# Reading a nanobody's interface with a DUF4242 protein

The target was a bacterial DUF4242 domain-containing protein, and the binder was a 119-residue nanobody. All structures were modelled, and every verdict on binding is a prediction from the modelled interface rather than a measurement.

Target sequence: MAKFLVVHPVGKELTLEKATPVAKAVKAGSAVDAYWVRSWYAREEGKLYCEWDGEDAESVRQVLTEAAPDFPTEGVYKIEMMFSSEDFR

Starting nanobody: QVQLAETGGGLVQPGGARTLSCAASESFSWVVGMGWYRQAPGKPRELVAEITNDDDTNYGDSLKGRFTISRDNAANTVNLQMNNLAPEDTALYYCNAKYWRGESIRDYWGQGTQVTVSS

Co-folded model of the target and the binder:
């Protein structure tokens, strides 16, 4: 399993009400080979950032396409390295 | 599939004004931008005006100052106010909308509405 960051250019007017149907569909469509973990919304940038665990990028794309085929997606990025401040005490 | 329906065309006198309206069959939630293009017989289609999801506007070079684009998200419409119309503005006016569709951006076009400025 690898980590992925998915970027959605959803605009500056996203609300929880608008996001909830998509989030529920993605959660229901999450599978062993592609699992949605959490998201962050940056209103000023108009972007939703989503953390995924997945076998590969295509597995992540498949869940997104099946659950929310029209949902804006700017890119699906494999995360090769992760650092924590706890790693640098 | 987004359907775009233009209204407001017709015959108008030189110096007159007219408002074109374009109704979209979907909300503007995932729209990149909307706009108006026009095409006179024997000429290429040209940009008239466009408005982005953030309400930034852009106008064709020869049209600045006479035309104003605006958007009404509640009505799912984009409007073009045209002032001081001249015979050279006679054309078929098309609504265009660009929507995100997954990882792609898709263009949608209306059928066009004719504006005819009598000489």

Numbering runs sequentially along each chain, without an antibody scheme.

The starting design leaned on CDR1 and CDR3. Its W30 lay against target F71 and P72, W100 against P9 and P72, and R101 against D70. The backbone of binder G102 hydrogen-bonded to that of target D70 and T73, while E103 rested on T73 and formed a salt bridge with the target's helical R61.

Each step altered the template, the best design so far, and the changes were kept only if predicted binding improved.

## Step 1: N53Y, N58K, R101K

With N53Y, N58K and R101K, predicted affinity fell. Binder N53 and N58, in CDR2, had lacked lasting contacts, whereas R101 had touched target D70. The variant could not be placed reliably, which left the cause open.

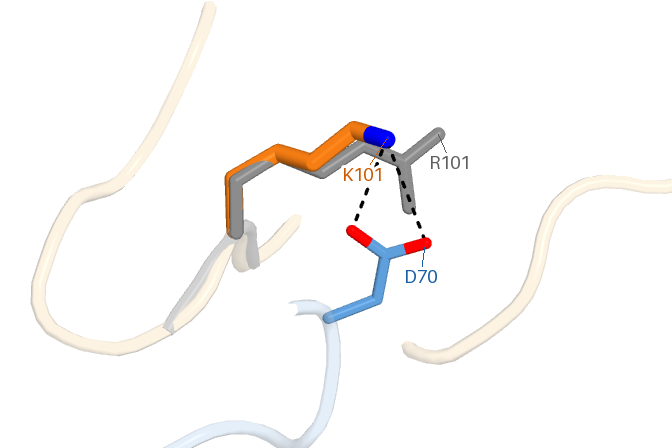
R101K near target D70, with the old side chain gray, the new one orange and the target blue. Here and below, any dashes link polar atoms that lie close in one sampled model; the description keeps to bonds found in a majority of the models.

## Step 2: N53Y, N58K

Benchmarked against the template, the N53Y/N58K variant ranked lower for predicted binding. Its placement was again uncertain. The CDR2 pair was thus enough to cause a loss without R101K, although neither asparagine had a steady contact to lose.

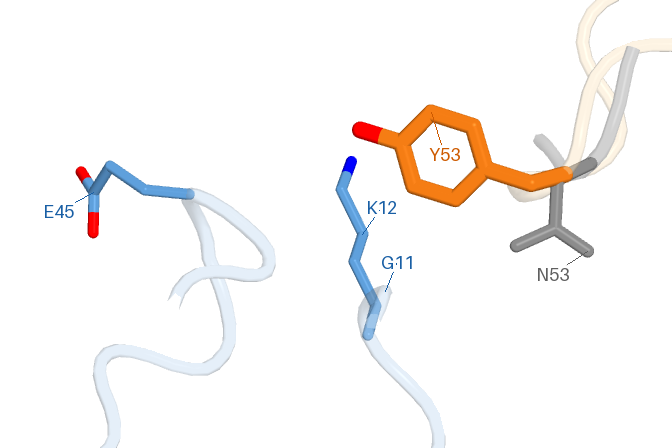
N53Y near target G11, K12 and E45.

## Step 3: W30S, W100M, R101Y

By the model's reckoning, the W30S/W100M/R101Y variant was a far weaker binder than the template. No dependable pose emerged. Both tryptophans had lain against target P72, and flat aromatic rings pack well on proline, so their removal plausibly contributed. R101Y also took a positive charge from beside target D70.

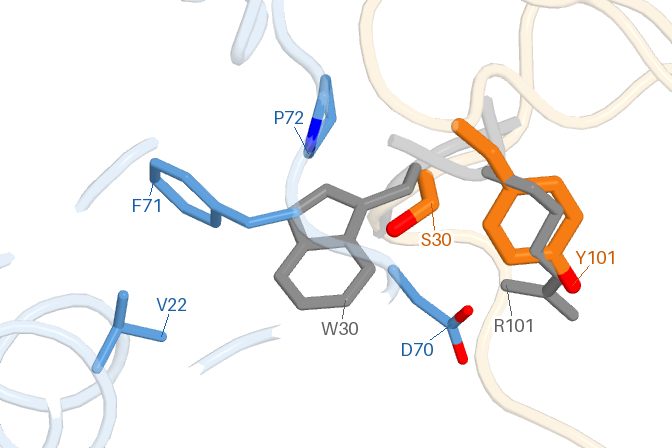
R101Y and W30S, laid onto the earlier pose, near target D70, F71 and P72.

## Step 4: F28G, N53Y

Once F28G and N53Y were introduced, the nanobody became a weaker binder in the model. Neither F28, in CDR1, nor N53 had held the target steadily, and the variant had no trustworthy pose, so contacts offered no explanation.

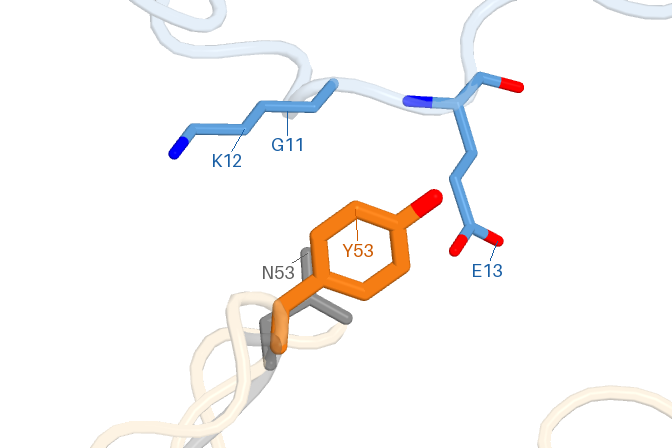
N53Y near target G11, K12 and E13.

## Step 5: D54V, R101K, S104T

With D54V, R101K and S104T, predicted affinity rose, making this the new template. Binder D54 had only grazed target K12, but valine packed against it, perhaps exploiting lysine's hydrocarbon stem. Binder N53 now met target G11, and salt bridges joined binder D55 to K12 and framework R71 to target E13.

In CDR3, K101 only brushed target P69 and D70, and position 104 stayed uninvolved. The new contacts clustered around CDR2, though no single change could be credited.

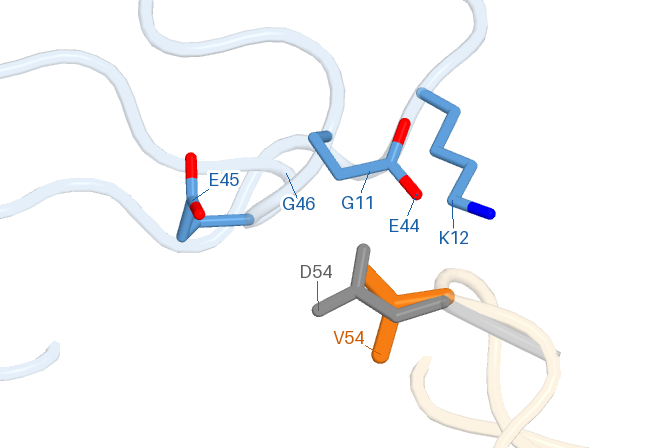
D54V, with the old binder laid onto the new pose, near target G11, K12 and E45.

## Step 6: V54D, G102A

Benchmarked against the template, the V54D/G102A variant ranked far lower for predicted binding. It had no credible pose. Binder V54 had packed on target K12, and G102 had bonded to the backbone of target D70 and T73. Glycine permits close approaches and unusual backbone angles, so even alanine's methyl group may have interfered.

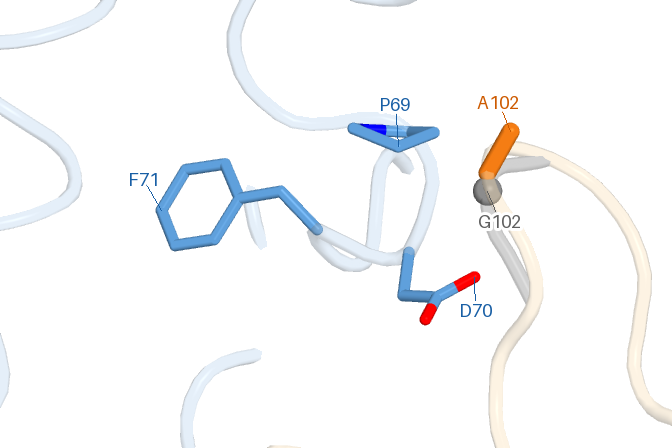
G102A near target P69, D70 and F71.

## Step 7: N53T, D55E, E103Y

By the model's reckoning, the N53T/D55E/E103Y variant bound far more weakly than the template. Its position was unresolved. Binder N53 had touched target G11, while D55 and E103 had paired with target K12 and R61. D55E preserved the charge, but tyrosine at 103 could not form a salt bridge, one possible cause.

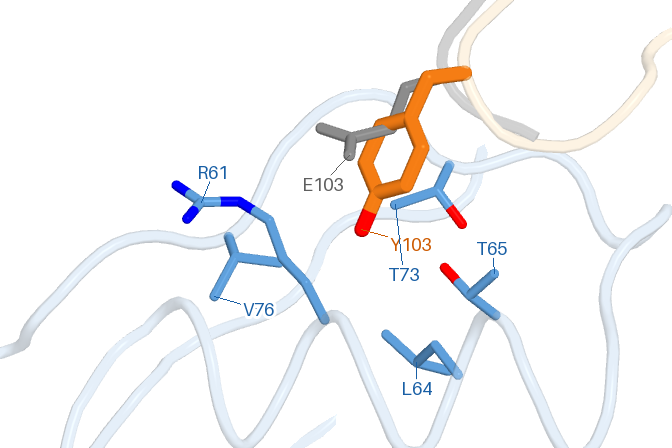
E103Y near target R61, T65 and T73.

## Step 8: N53M, D55W

Once N53M and D55W were introduced, the nanobody was predicted to be a much weaker binder. The model could not settle on a pose. Larger, nonpolar side chains replaced the contact with target G11 and the salt bridge to K12, and this combination may have fitted that loop poorly.

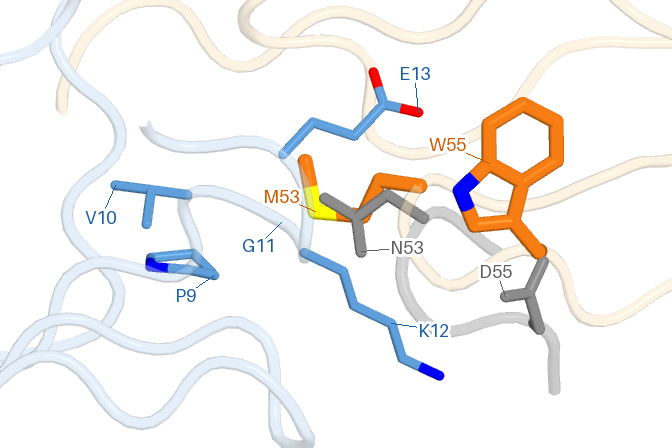
N53M and D55W near target P9 through E13.

## Step 9: F28G, G33N

With F28G and G33N, predicted affinity rose, and the variant became the template. Neither CDR1 position touched the target steadily before or after. Moving a glycine within the loop might have altered its shape, but direct contacts did not explain the gain.

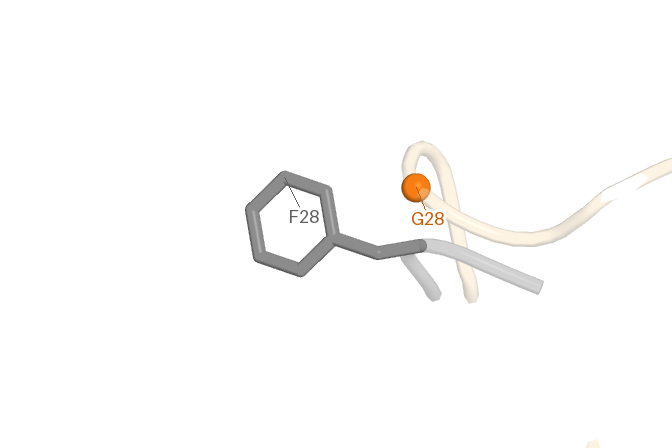
F28G, with no target residue close enough to draw.

## Step 10: W100H, G102F, E103W

Benchmarked against the template, the W100H/G102F/E103W variant ranked far lower for predicted binding. No reliable pose was found. In the template, W100 covered target P9, P72 and E74, G102 bonded to the backbone of P69, D70 and T73, and E103 paired with R61. Shrinking the ring, crowding the glycine site and removing the charge could each have hurt.

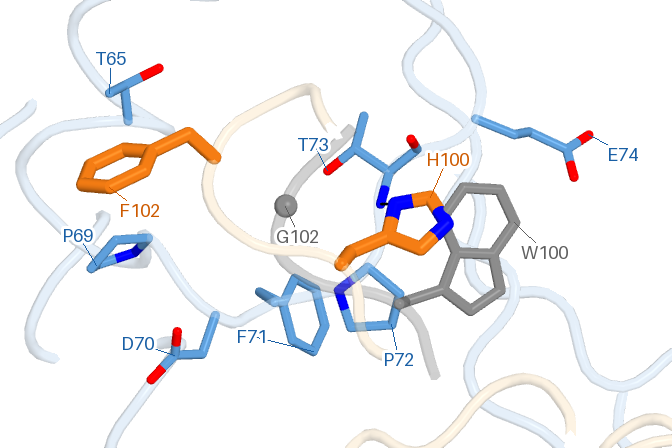
G102F and W100H near target P69 through E74.

## Step 11: N53G, V54D, D55G

By the model's reckoning, the N53G/V54D/D55G variant was a weaker binder than the template. The glycines gave up N53's packing on target G11, its hydrogen bond to the P9 backbone, and D55's salt bridge to K12. The binder's framework also let go of target E13.

Binder D54 touched G11 and K12 and bonded to the K12 backbone, and K101 gained a salt bridge with target D70. These gains apparently did not offset the losses.

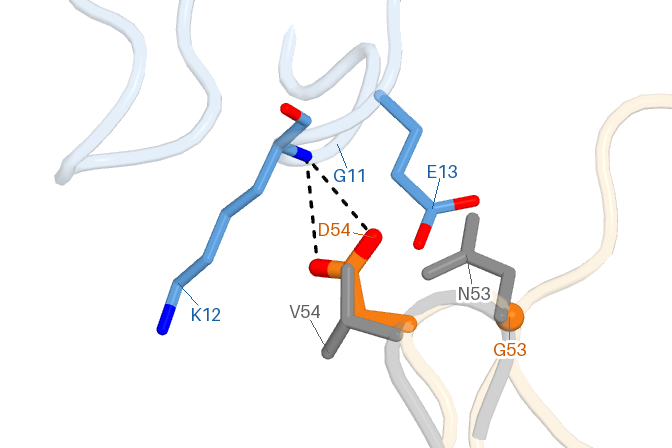
V54D and N53G, with the old binder laid onto the new pose, near target G11, K12 and E13.

## Step 12: W30M, K101R, E103W

Once W30M, K101R and E103W were introduced, the nanobody became a far weaker binder in the model. Its placement was unclear. The template's W30 reached target V10, L14, K18, F71 and P72, a mostly nonpolar patch that methionine might cover poorly. E103W removed the partner of target R61, while K101R restored the starting residue beside D70.

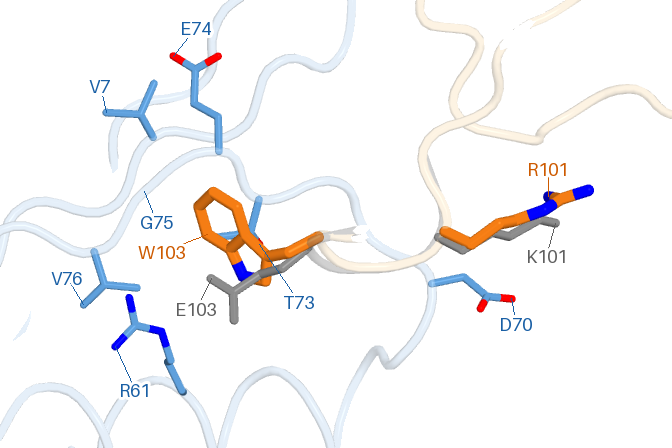
E103W and K101R, laid onto the earlier pose, near target R61, D70 and T73.

## Step 13: V54A, D55N, G102Q

With V54A, D55N and G102Q, predicted affinity fell sharply. There was no convincing pose to inspect. The CDR2 changes trimmed the side chain lying on target K12 and neutralized its salt-bridge partner. Glutamine, like alanine and phenylalanine earlier, may have disturbed the backbone pairing at binder position 102.

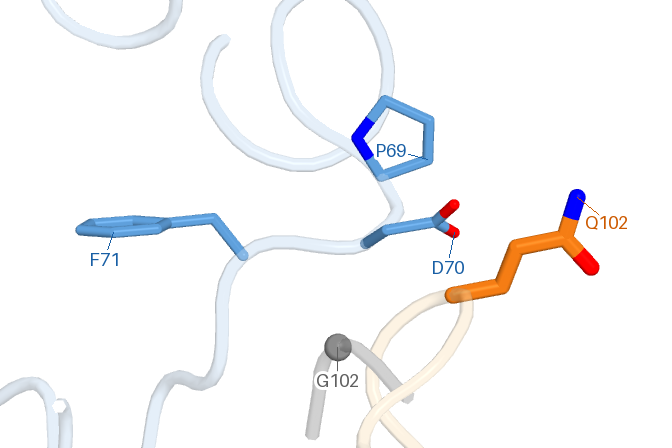
G102Q near target P69, D70 and F71.

## Step 14: D55Y, E103I

Benchmarked against the template, the D55Y/E103I variant ranked lower for predicted binding. Binder Y55 packed on target K12 and E13 and hydrogen-bonded to E13, and I103 still touched target T73. However, the salt bridges to target K12, E13 and R61 all disappeared, and the new contacts seemingly could not compensate.

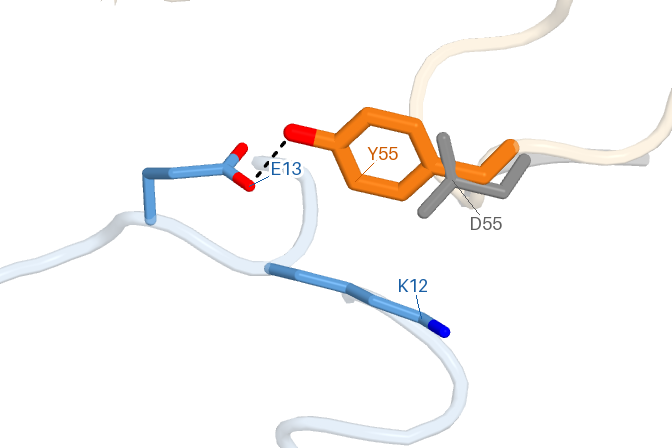
D55Y near target K12 and E13.

## Step 15: N33G, N53G, V54D

By the model's reckoning, the N33G/N53G/V54D variant bound more weakly than the template. Binder position 33 remained uninvolved, G53 lost hold of target P9 and G11, and D54 again bonded to the K12 backbone. Although binder D55 and R71 were unchanged, their salt bridges to target K12 and E13 vanished, suggesting that CDR2 sat differently.

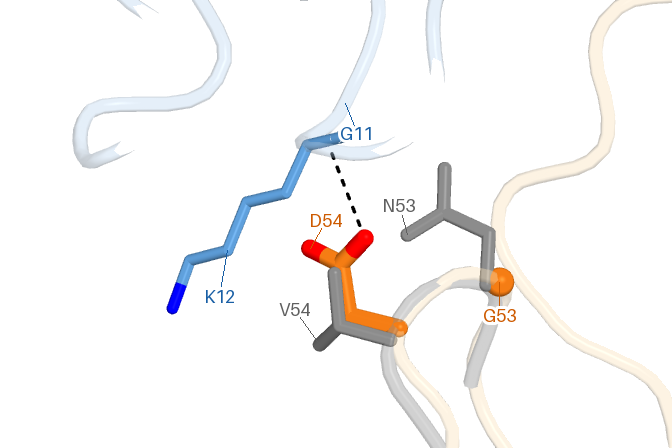
V54D and N53G, with the old binder laid onto the new pose, near target G11 and K12.

## Step 16: W100Y, E103D

Once W100Y and E103D were introduced, the nanobody was expected to be a weaker binder. Tyrosine still lay on target P9 and P72 but missed E74. Aspartate, one carbon shorter than glutamate, lost the salt bridge to target R61 and only skimmed T73. Both changes looked conservative, yet reach appeared to matter.

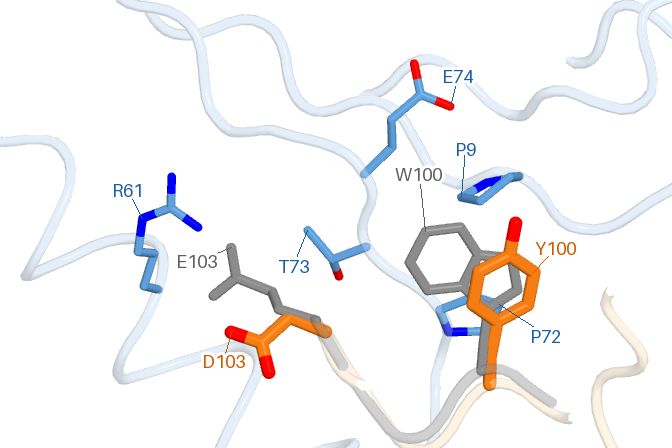
W100Y and E103D near target P9, R61, P72, T73 and E74.

## Step 17: S29L, V31L, N53Y

With S29L, V31L and N53Y, predicted affinity rose, and the changes were kept. Neither CDR1 position made steady contact before or after. Binder Y53 traded asparagine's hydrogen bond for packing on target P9, G11 and G46, where glycines leave room for a ring. V54 gained a backbone hydrogen bond to target K12, although D55 lost its salt bridge and W30 left target L14 and K18.

N53Y had appeared in losing variants in steps 1, 2 and 4, so its value may depend on the surrounding loops, or the leucines may have supplied the gain.

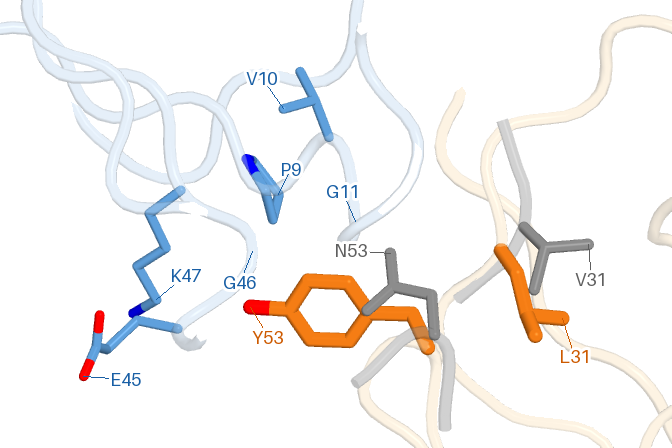
N53Y and V31L near target P9, G11 and G46.

## The resulting design

The step 17 variant was the best overall, with a confidently modelled interface and far better predicted binding than the start. It carried F28G, S29L, V31L, G33N, N53Y, D54V, R101K and S104T.

Final nanobody: QVQLAETGGGLVQPGGARTLSCAASESGLWLVNMGWYRQAPGKPRELVAEITYVDDTNYGDSLKGRFTISRDNAANTVNLQMNNLAPEDTALYYCNAKYWKGETIRDYWGQGTQVTVSS

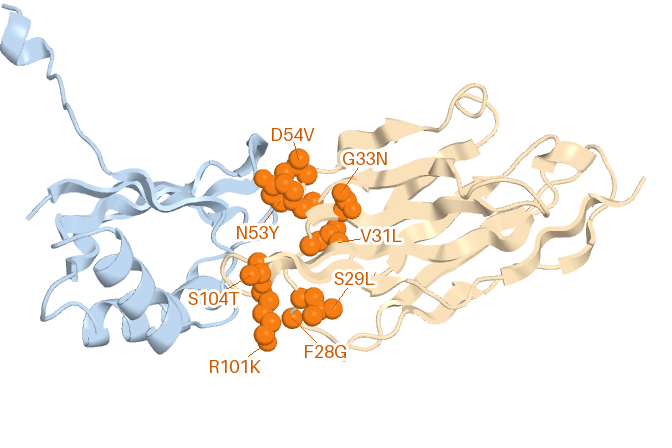
The final complex, with the target pale blue, the binder pale orange and side chains that differ from the start as orange spheres.

## What this target wants

The predictions favored large aromatic rings at binder positions 30 and 100, with W30 on target V10, F71 and P72, and W100 on P9 and P72 through E74. They favored glycine at 102 for backbone pairing with target P69, D70 and T73, and glutamate at 103 to reach R61. Lysine at 101 supplied a positive partner for target D70.

In CDR2, they favored a small nonpolar valine at 54 against target K12 and, in the final setting, tyrosine at 53 over P9, G11 and G46. Every variant replacing D55 fared worse, although its salt bridge was absent from the final design.

The predictions argued against shrinking either tryptophan, adding a side chain at 102, shortening or neutralizing E103, and pairing glycine at 53 with aspartate at 54. Because changes always came in groups, these preferences remain inferences.